# Helical contacts on a bacterial UPF0033 domain

The site on this bacterial UPF0033 domain-containing protein mixes oily side chains with charged ones and with exposed loop backbone. A binder has to cover the nonpolar patches without stranding polar groups away from water. The candidate here is a helical minibinder of 63 residues.

Target sequence: MRLTAEPAQTICDDTGQTYVVDAHLDVRGLICPAPALESLKATMALRPGQVLEIVGDWVESKFEVPAAILRPGFSILAILEDEESDLWKIYVRRDH

Starting binder: QYMSKKQIIKVIKDMMAEFGGTSKDLDELLSEFKNTEITKDNYSEKIIKAIDVFAKVVAKLAQ

Modelled complex:
């Protein structure tokens, strides 16, 4: 499992709201249930209000990660796909 | 692709260690996986349940 902190990065959602990304998690190459579980763990490592970028490449995890994150009451800020690289990115905020 | 039963149990145990131990919910989940055959027909259902159990545990810890 890899969780890294990087210099300030911002993203903009489809409503024009911007967010600073505080941490990154790379779950490429992992299959269910690992991406969802690692995402929950990495989100809990944040302070409330912080934003995590999750990068993965398994289609089923793209749907399972948001479902897992929403149950504790955290937020899914954006889901982005890059068809050329077959990667997805999910942005999560630890609300509490 | 599918993870083996042993691989899934290892992931669950590793995650339990990261969250500072075990809970009744996680102990029951491990017992279920140890005592149940994982097949192509029930794989998705078992994975969804495992994720749901972990998400429930996280919800309690985040309170």
């Amino acid at each position: 499992m890899r969780l890294t902190a990087e210099p300030a990065q911002t993203i903009c959602d489809d409503t024009g709201q911007t967010y600073v990304v505080d941490a990154h998690l790379d779950v490429r190459g992992l299959i269910c249930p690992a991406p969802a579980l690692e995402s929950l763990k990495a989100t809990m490592a944040l302070r409330p209000g912080q934003v995590l970028e999750i990068v993965g490449d398994w289609v089923e995890s793209k749907f399972e990660v948001p479902a897992a994150i929403l149950r504790p009451g955290f937020s899914i800020l954006a889901i982005l796909e890059d068809e050329e690289s077959d990667l997805w990115k999910i942005y999560v905020r630890r609300d509490h | 692709q599918y993870m083996s039963k042993k691989q899934i149990i290892k992931v669950i145990k590793d995650m339990m260690a990261e969250f500072g131990g075990t809970s009744k919910d996680l102990d029951e989940l491990l017992s279920e996986f140890k005592n149940t055959e994982i097949t192509k027909d029930n794989y998705s259902e078992k994975i969804i349940k495992a994720i749901d159990v972990f998400a429930k545990v996280v919800a309690k810890l985040a309170q």

All structures and binding effects described here are predicted by computation, not measured in a laboratory. Each trial makes one binder substitution in the parent sequence, the best design up to that point.

## Around the target's Ile31–Pro33 loop

The first trial, Q1E, places a negative charge at the binder's N-terminus, where Gln1 rests against target Trp58. In the prediction, this renders the binder no more or less sticky toward the target. Glu1 only grazes target Ile31 and Trp58, suggesting that this end contributes little. Gln1 stays.

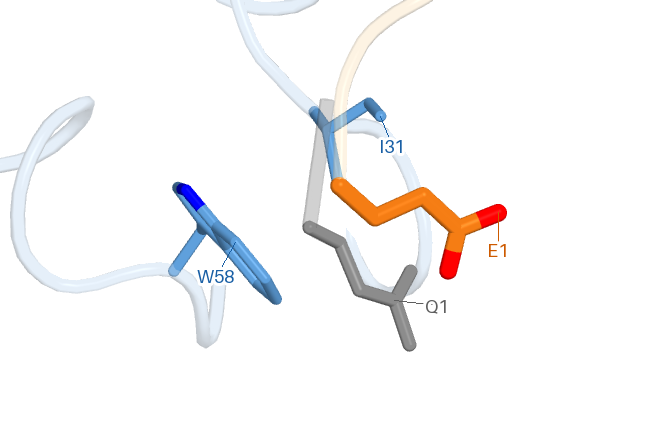
Q1E beside target Ile31 and Trp58, with the old side chain in gray, the new one in orange and target residues in blue. Each close-up shows one of several predicted models, with close polar atoms joined by dashes; a bond that most other predictions lack is treated as absent in the text.

I47L rearranges the branching of Ile47, which sits in the binder's third helix against target Cys32 and Pro33. After this substitution, the binder is expected to bind as before. Leu47 covers the same residues, although a few contacts elsewhere lapse. The two isomers seem interchangeable here, and Ile47 is retained.

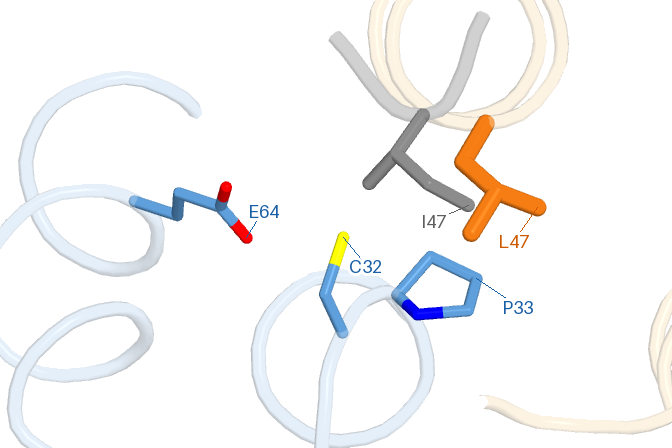
I47L with target Cys32, Pro33 and Glu64.

M3R replaces Met3, which leans on target Ile31 from the first helix, with a long cationic side chain. Carrying it, the binder is predicted to bind better than the parent sequence. Arg3 has no consistent partner in this model, so the contacts do not explain the gain. M3R is carried forward.

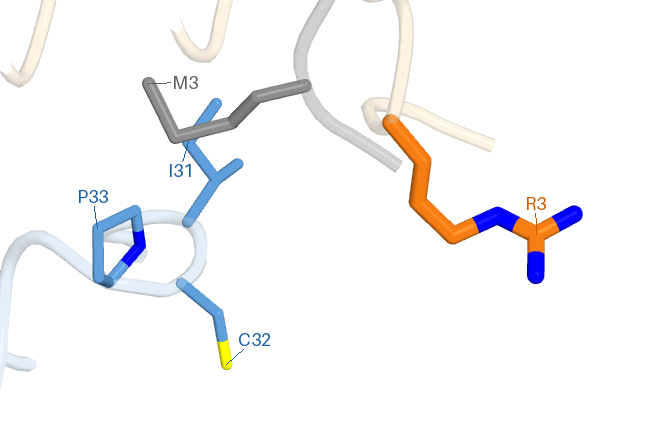
M3R with target Ile31, Cys32 and Pro33.

## Along the target's Leu37–Met44 face

F54Y adds a hydroxyl to Phe54, a third-helix residue lying against target Leu37. This is predicted to impair binding severely. The variant cannot be placed on the target with confidence. The ring may occupy a snug, nonpolar space with neither room nor a hydrogen-bond partner for the hydroxyl. Phe54 stays.

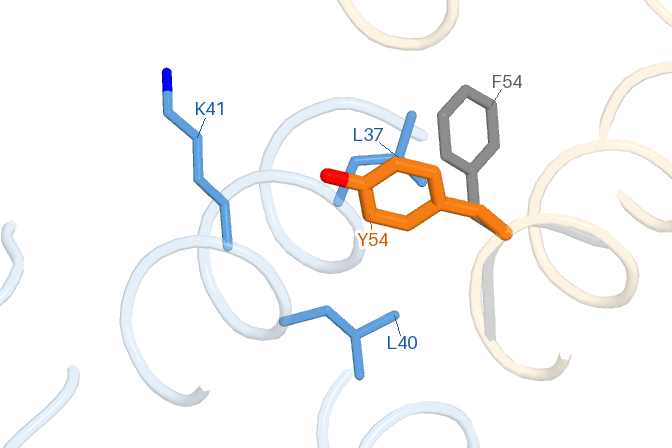
F54Y with target Leu37, Leu40 and Lys41.

One turn along, binder Val58 nestles among target Leu40, Met44, Pro72 and Phe74, and V58I enlarges it by one carbon. This is predicted to make the binder less sticky. Ile58 touches the same residues, so the extra bulk reaches nothing new and may crowd a pocket that valine already fills. The substitution is dropped.

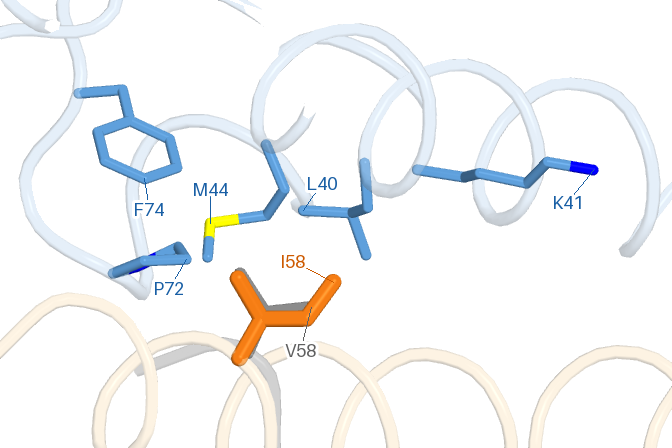
V58I with target Leu40, Lys41, Met44, Pro72 and Phe74.

F19K puts a lysine in place of first-helix Phe19, whose ring lies against target Leu40 and Lys41. After this change, the binder is expected to bind far more loosely. No reliable bound arrangement emerges. Losing the ring while bringing a positive charge near target Lys41 plausibly imposes a double cost. Phe19 remains.

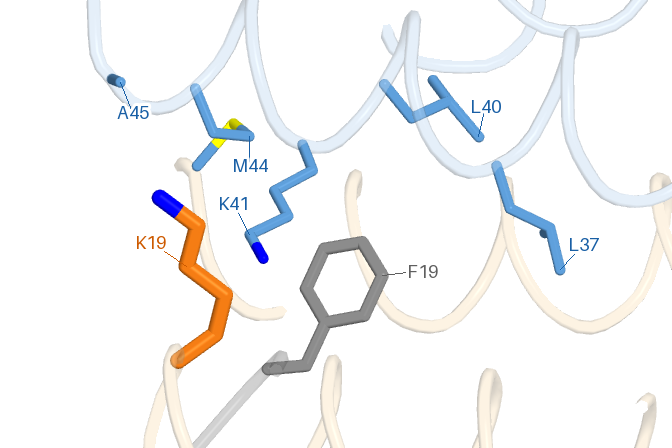
F19K with target Leu37, Leu40, Lys41, Met44 and Ala45.

## The binder residues near target Pro33

S4M gives the first helix a long, nonpolar side chain where Ser4 has no regular contact with the target. With it, the binder is greatly improved in predicted binding over the parent sequence.

Met4 settles against target Pro33. Binder Gln7 also engages, touching target Leu30 and Ala34 and hydrogen-bonding to the backbone of Ile31, while binder Phe19 loses contact with target Lys41. Methionine probably anchors the start of the helix on the proline ring, positioning Gln7 against the loop. S4M joins M3R in the parent sequence.

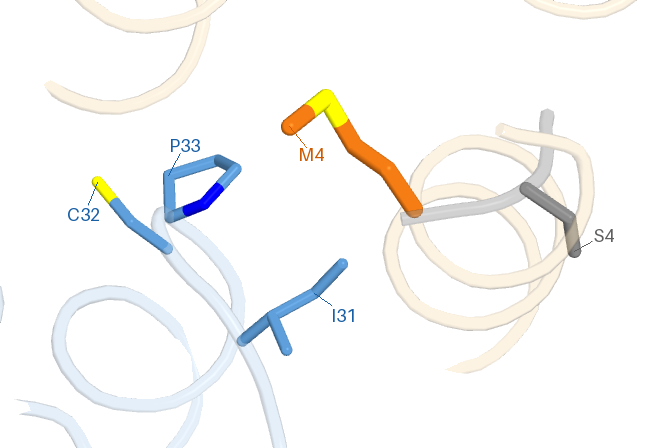
S4M with target Ile31, Cys32 and Pro33, the old binder superimposed on the new pose.

I47Y tests an aromatic side chain where binder Ile47 meets target Cys32 and Pro33. It weakens the computed binding. Tyr47 keeps those contacts and adds a hydrogen bond to target Glu64, so a new bond is no guarantee of a gain. The ring may fit less well than an aliphatic group, and the bond must compete with water. Ile47 stays.

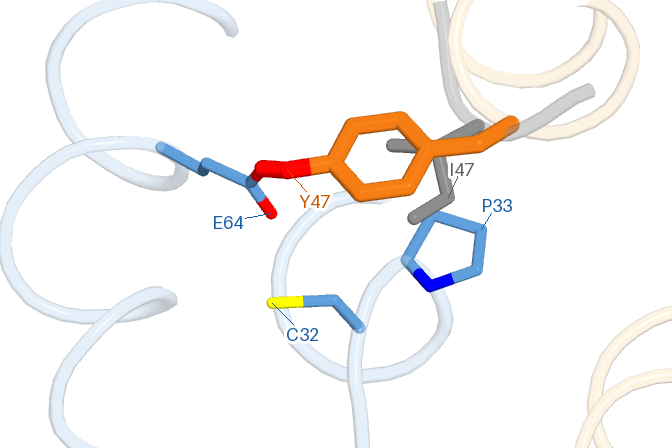
I47Y with target Cys32, Pro33 and Glu64.

## The third helix over target Leu37 and Met44

L61N introduces a short amide near the binder's C-terminus, where Leu61 just brushes target Met44. The modelled binder becomes much less sticky. Asn61 only skims target Met44 and Arg94, and the salt bridge to target Lys41 shifts from binder Glu18 to Asp14.

So light a contact hardly explains the loss. Leucine may shelter the edge of the interface or steady the helix, which asparagine supports poorly. Leu61 is kept.

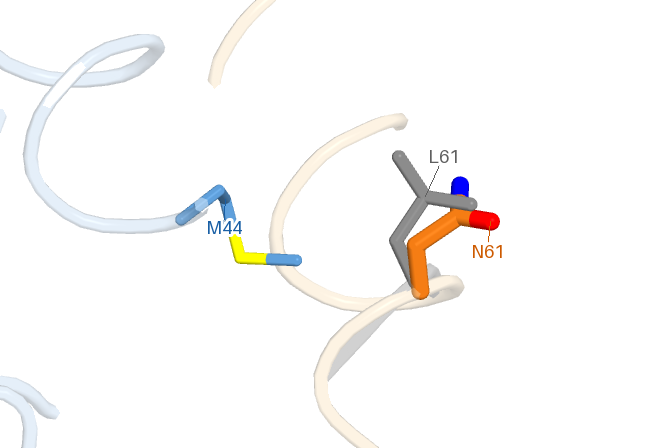
L61N with target Met44.

F54L removes the aromatic ring from binder Phe54, now touching target Leu37 and Leu40, while staying nonpolar. Afterward, the binder is predicted to bind more loosely. Leu54 reaches both leucines, but binder Gln7 loses its hold on the target loop and binder Lys10 comes near the like-charged target Lys41, despite a new Asp14 salt bridge to that residue. A smaller side chain may let the first helix shift. Phe54 stays.

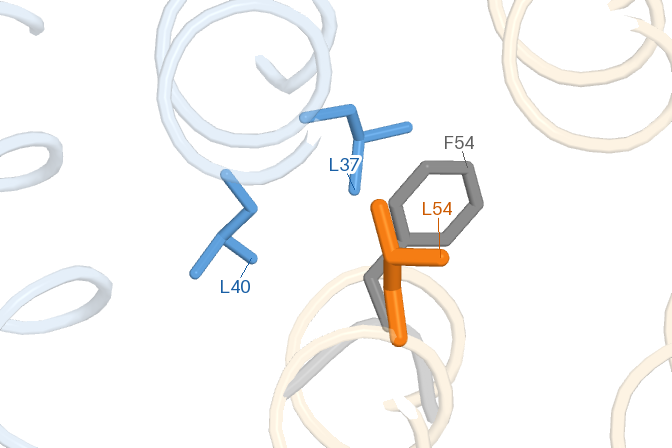
F54L with target Leu37 and Leu40.

L61D brings a negative charge to binder Leu61's place at the fringe of target Met44. Carrying it, the binder is expected to bind far worse than the parent sequence. Its position on the target becomes uncertain. Like asparagine, aspartate is short, polar and a weak helix former, and its charge is probably costly to shield from water. It is not adopted.

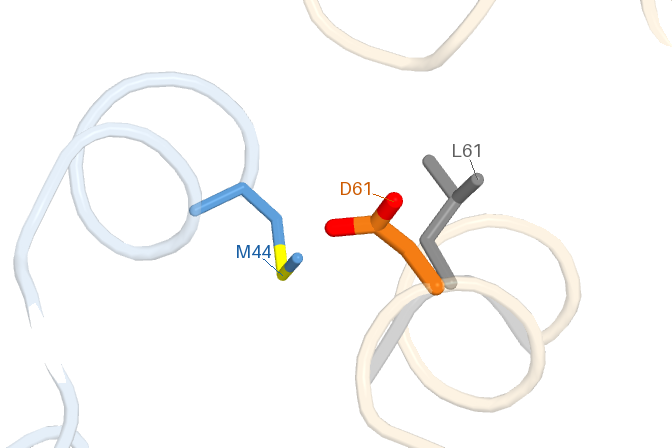
L61D with target Met44, the variant superimposed on the parent's pose.

## The second helix and the contacts around target Leu37

F33W enlarges binder Phe33, which sits in the second helix without any lasting target contact. This is predicted to improve binding. Trp33 also stays clear of the target, but binder Ile8 gains target Ala34 and binder Phe19 regains target Lys41. Binder Ile51 and Ala62 lose target Glu64 and Met44, respectively.

The effect appears indirect, perhaps an adjustment of how the binder's helices pack together. F33W enters the parent sequence.

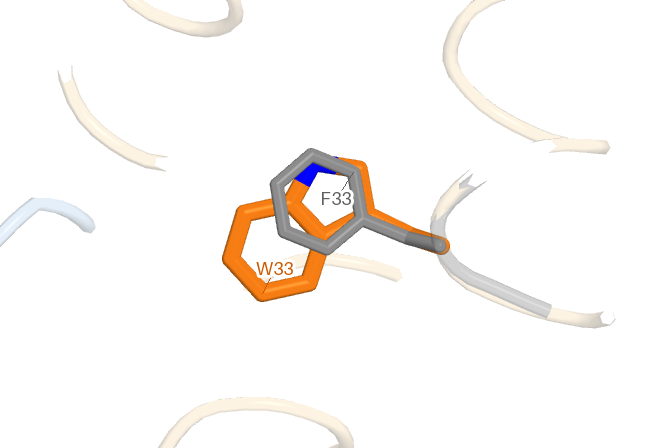
F33W, with no target residue near enough to be drawn.

I8T makes binder Ile8 smaller and more polar where the first helix meets target Pro33, Ala34 and Leu37. This is predicted to leave the binder far less sticky. The model yields no trustworthy placement. Threonine keeps the branched shape, but probably covers too little of this oily patch and presses a hydroxyl against it. Ile8 remains.

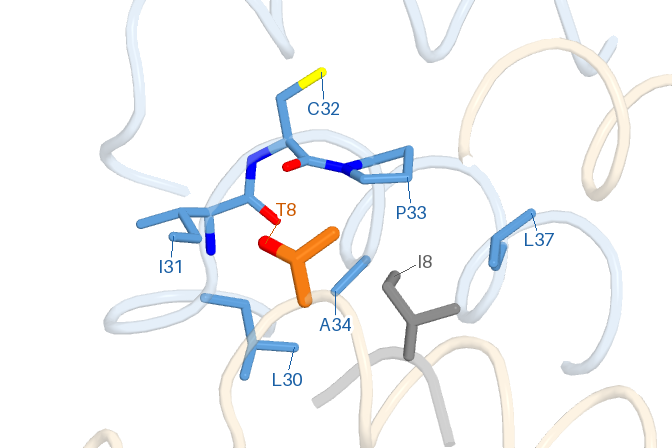
I8T with target Leu30, Ile31, Cys32, Pro33, Ala34 and Leu37, the variant superimposed on the parent's pose.

F54V puts a small branched side chain where binder Phe54 spans target Leu37 and Leu40. After F54V, the binder is expected to bind less tightly. Val54 still touches both, and binder Asp14 pairs with target Lys41, but binder Ala50 loses target Leu37. Together with the leucine and tyrosine results, this suggests a space that needs a full-sized, wholly nonpolar ring. Phe54 is retained.

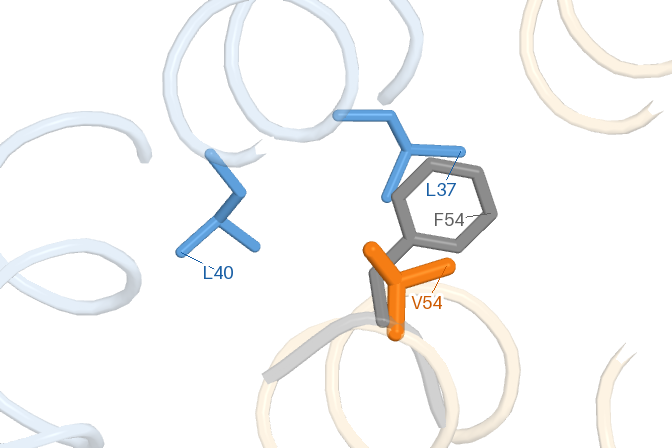
F54V with target Leu37 and Leu40.

## The flanks of the interface

I47V trims one carbon from binder Ile47, still against target Cys32 and Pro33. The resulting binder is essentially unchanged in predicted binding. Val47 preserves both contacts, though binder Arg3 loses a hydrogen bond that it makes to the backbone of target Gly29 in the parent sequence. Modest aliphatic groups all seem adequate here, and Ile47 stays.

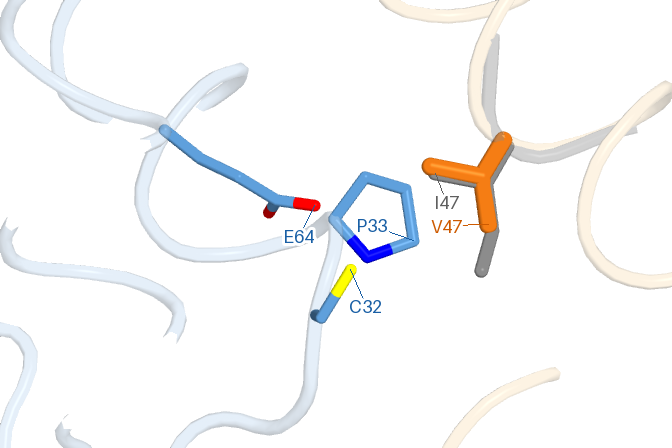
I47V with target Cys32, Pro33 and Glu64.

K10R exchanges one positive side chain for another at Lys10, a first-helix position with no settled target partner. It is expected to impair binding. Arg10 finds no partner either, and binder Ala50 loses contact with target Leu37. These contacts offer no clear cause, and Lys10 is kept.

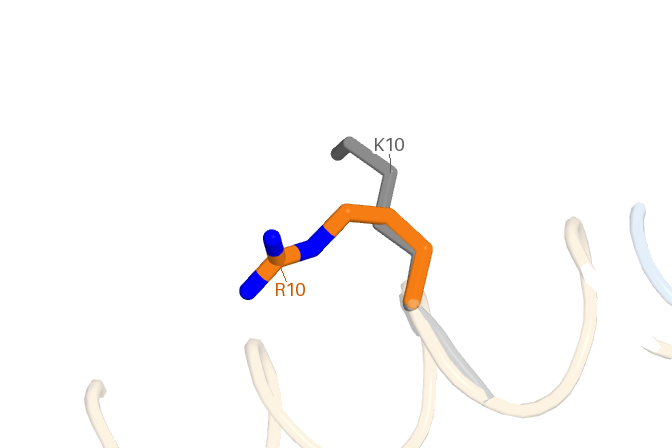
K10R, with no target residue close enough to appear.

F19A cuts binder Phe19, now resting on target Lys41 and Met44, down to a methyl group. In the prediction, this renders the binder less sticky. Ala19 no longer holds the target, and at the helix's far end, binder Arg3 and Gln7 lose hydrogen bonds to target Gly29 while Met4 leaves target Pro33. The ring may help seat the whole helix, a job that neither alanine nor lysine seems to do. Phe19 stays.

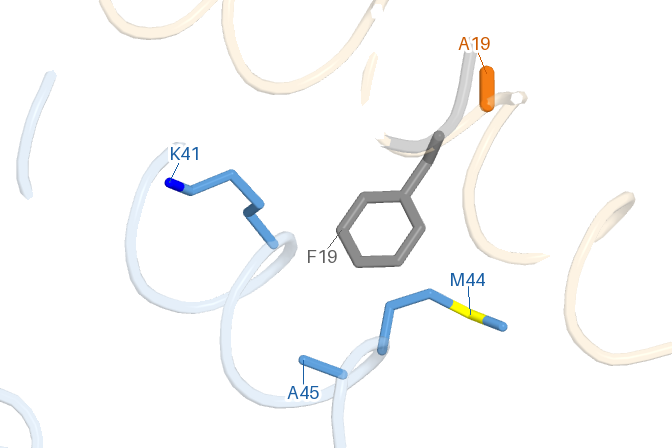
F19A with target Lys41, Met44 and Ala45.

E18D shortens binder Glu18, which forms a salt bridge with target Lys41. After this substitution, modelled binding is much as before. Asp18 keeps the bridge and also lies against the lysine, whose flexibility presumably accommodates either length. Glu18 is retained.

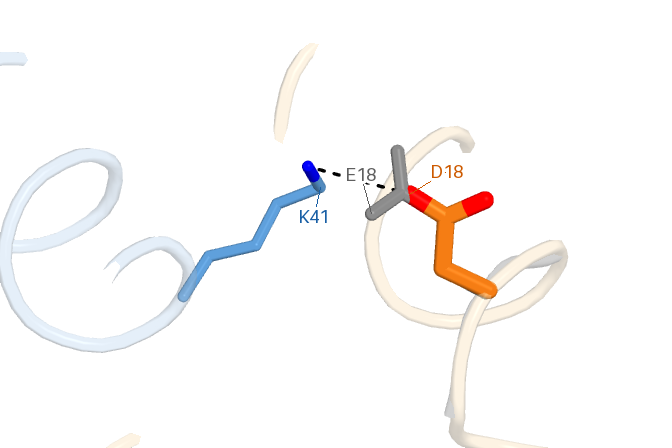
E18D with target Lys41.

L61Q places a longer amide at binder Leu61, which now sits firmly against target Met44. Carrying it, the binder is predicted to bind worse than the parent sequence. Gln61 still contacts Met44, and binder Met15 joins it, but binder Gln7 loses its hydrogen bond to target Gly29.

The penalty is milder than with asparagine or aspartate, albeit in a different parent sequence. Glutamine's length and helix preference may partly replace leucine, while its polarity still costs something. Leu61 stays.

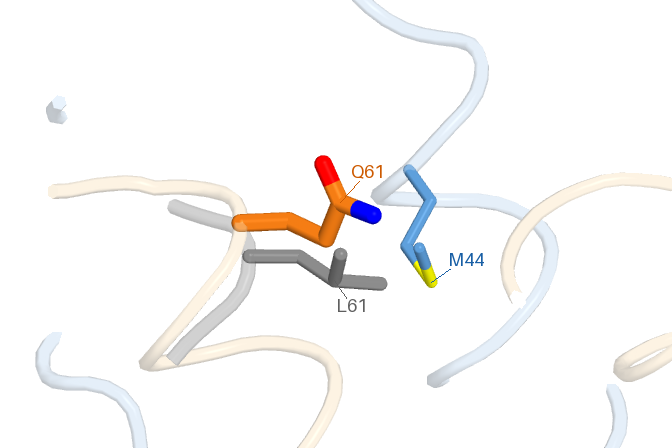
L61Q with target Met44.

## What this target wants from a binder

The best design carries M3R/S4M/F33W. It has a confidently modelled interface and is predicted to bind far better than the starting binder.

Final binder: QYRMKKQIIKVIKDMMAEFGGTSKDLDELLSEWKNTEITKDNYSEKIIKAIDVFAKVVAKLAQ

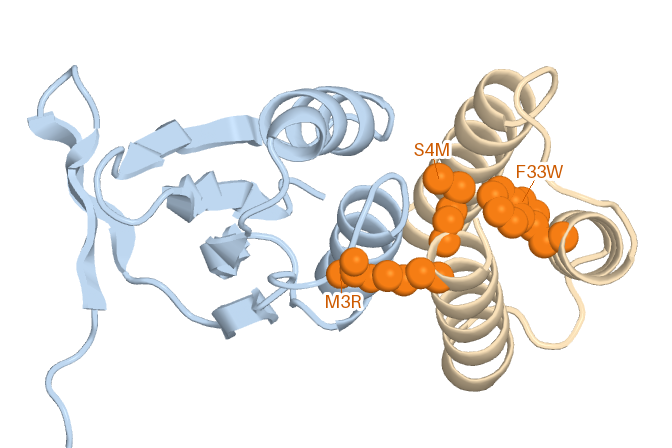
The final complex, with the target in pale blue, the binder in pale orange and side chains that differ from the start as orange spheres.

The predictions favor nonpolar coverage from target Pro33 through Leu37 and Leu40 to Met44. On the binder's first helix, this means methionine at position 4, isoleucine at 8 and phenylalanine at 19. On the third, it means phenylalanine at 54, valine rather than isoleucine at 58 and leucine at 61. Position 47 accepts isoleucine, leucine or valine.

Polar contacts border this surface. In the final model, binder Arg3 and Gln7 hydrogen-bond to the target's loop backbone, binder Asp52 pairs with target Arg71, and either acid at binder position 18 can pair with target Lys41. Gln7 and Asp52 were never varied, so their contribution is untested. Binder Trp33 and Lys10 are preferred over the alternatives tried, despite having no steady target contact.

The predictions argue against polar or charged replacements at binder positions 8, 19, 54 and 61, smaller side chains at 19 and 54, and extra bulk at 47 and 58. A well-fitted nonpolar side chain appears to be worth more here than an added hydrogen bond.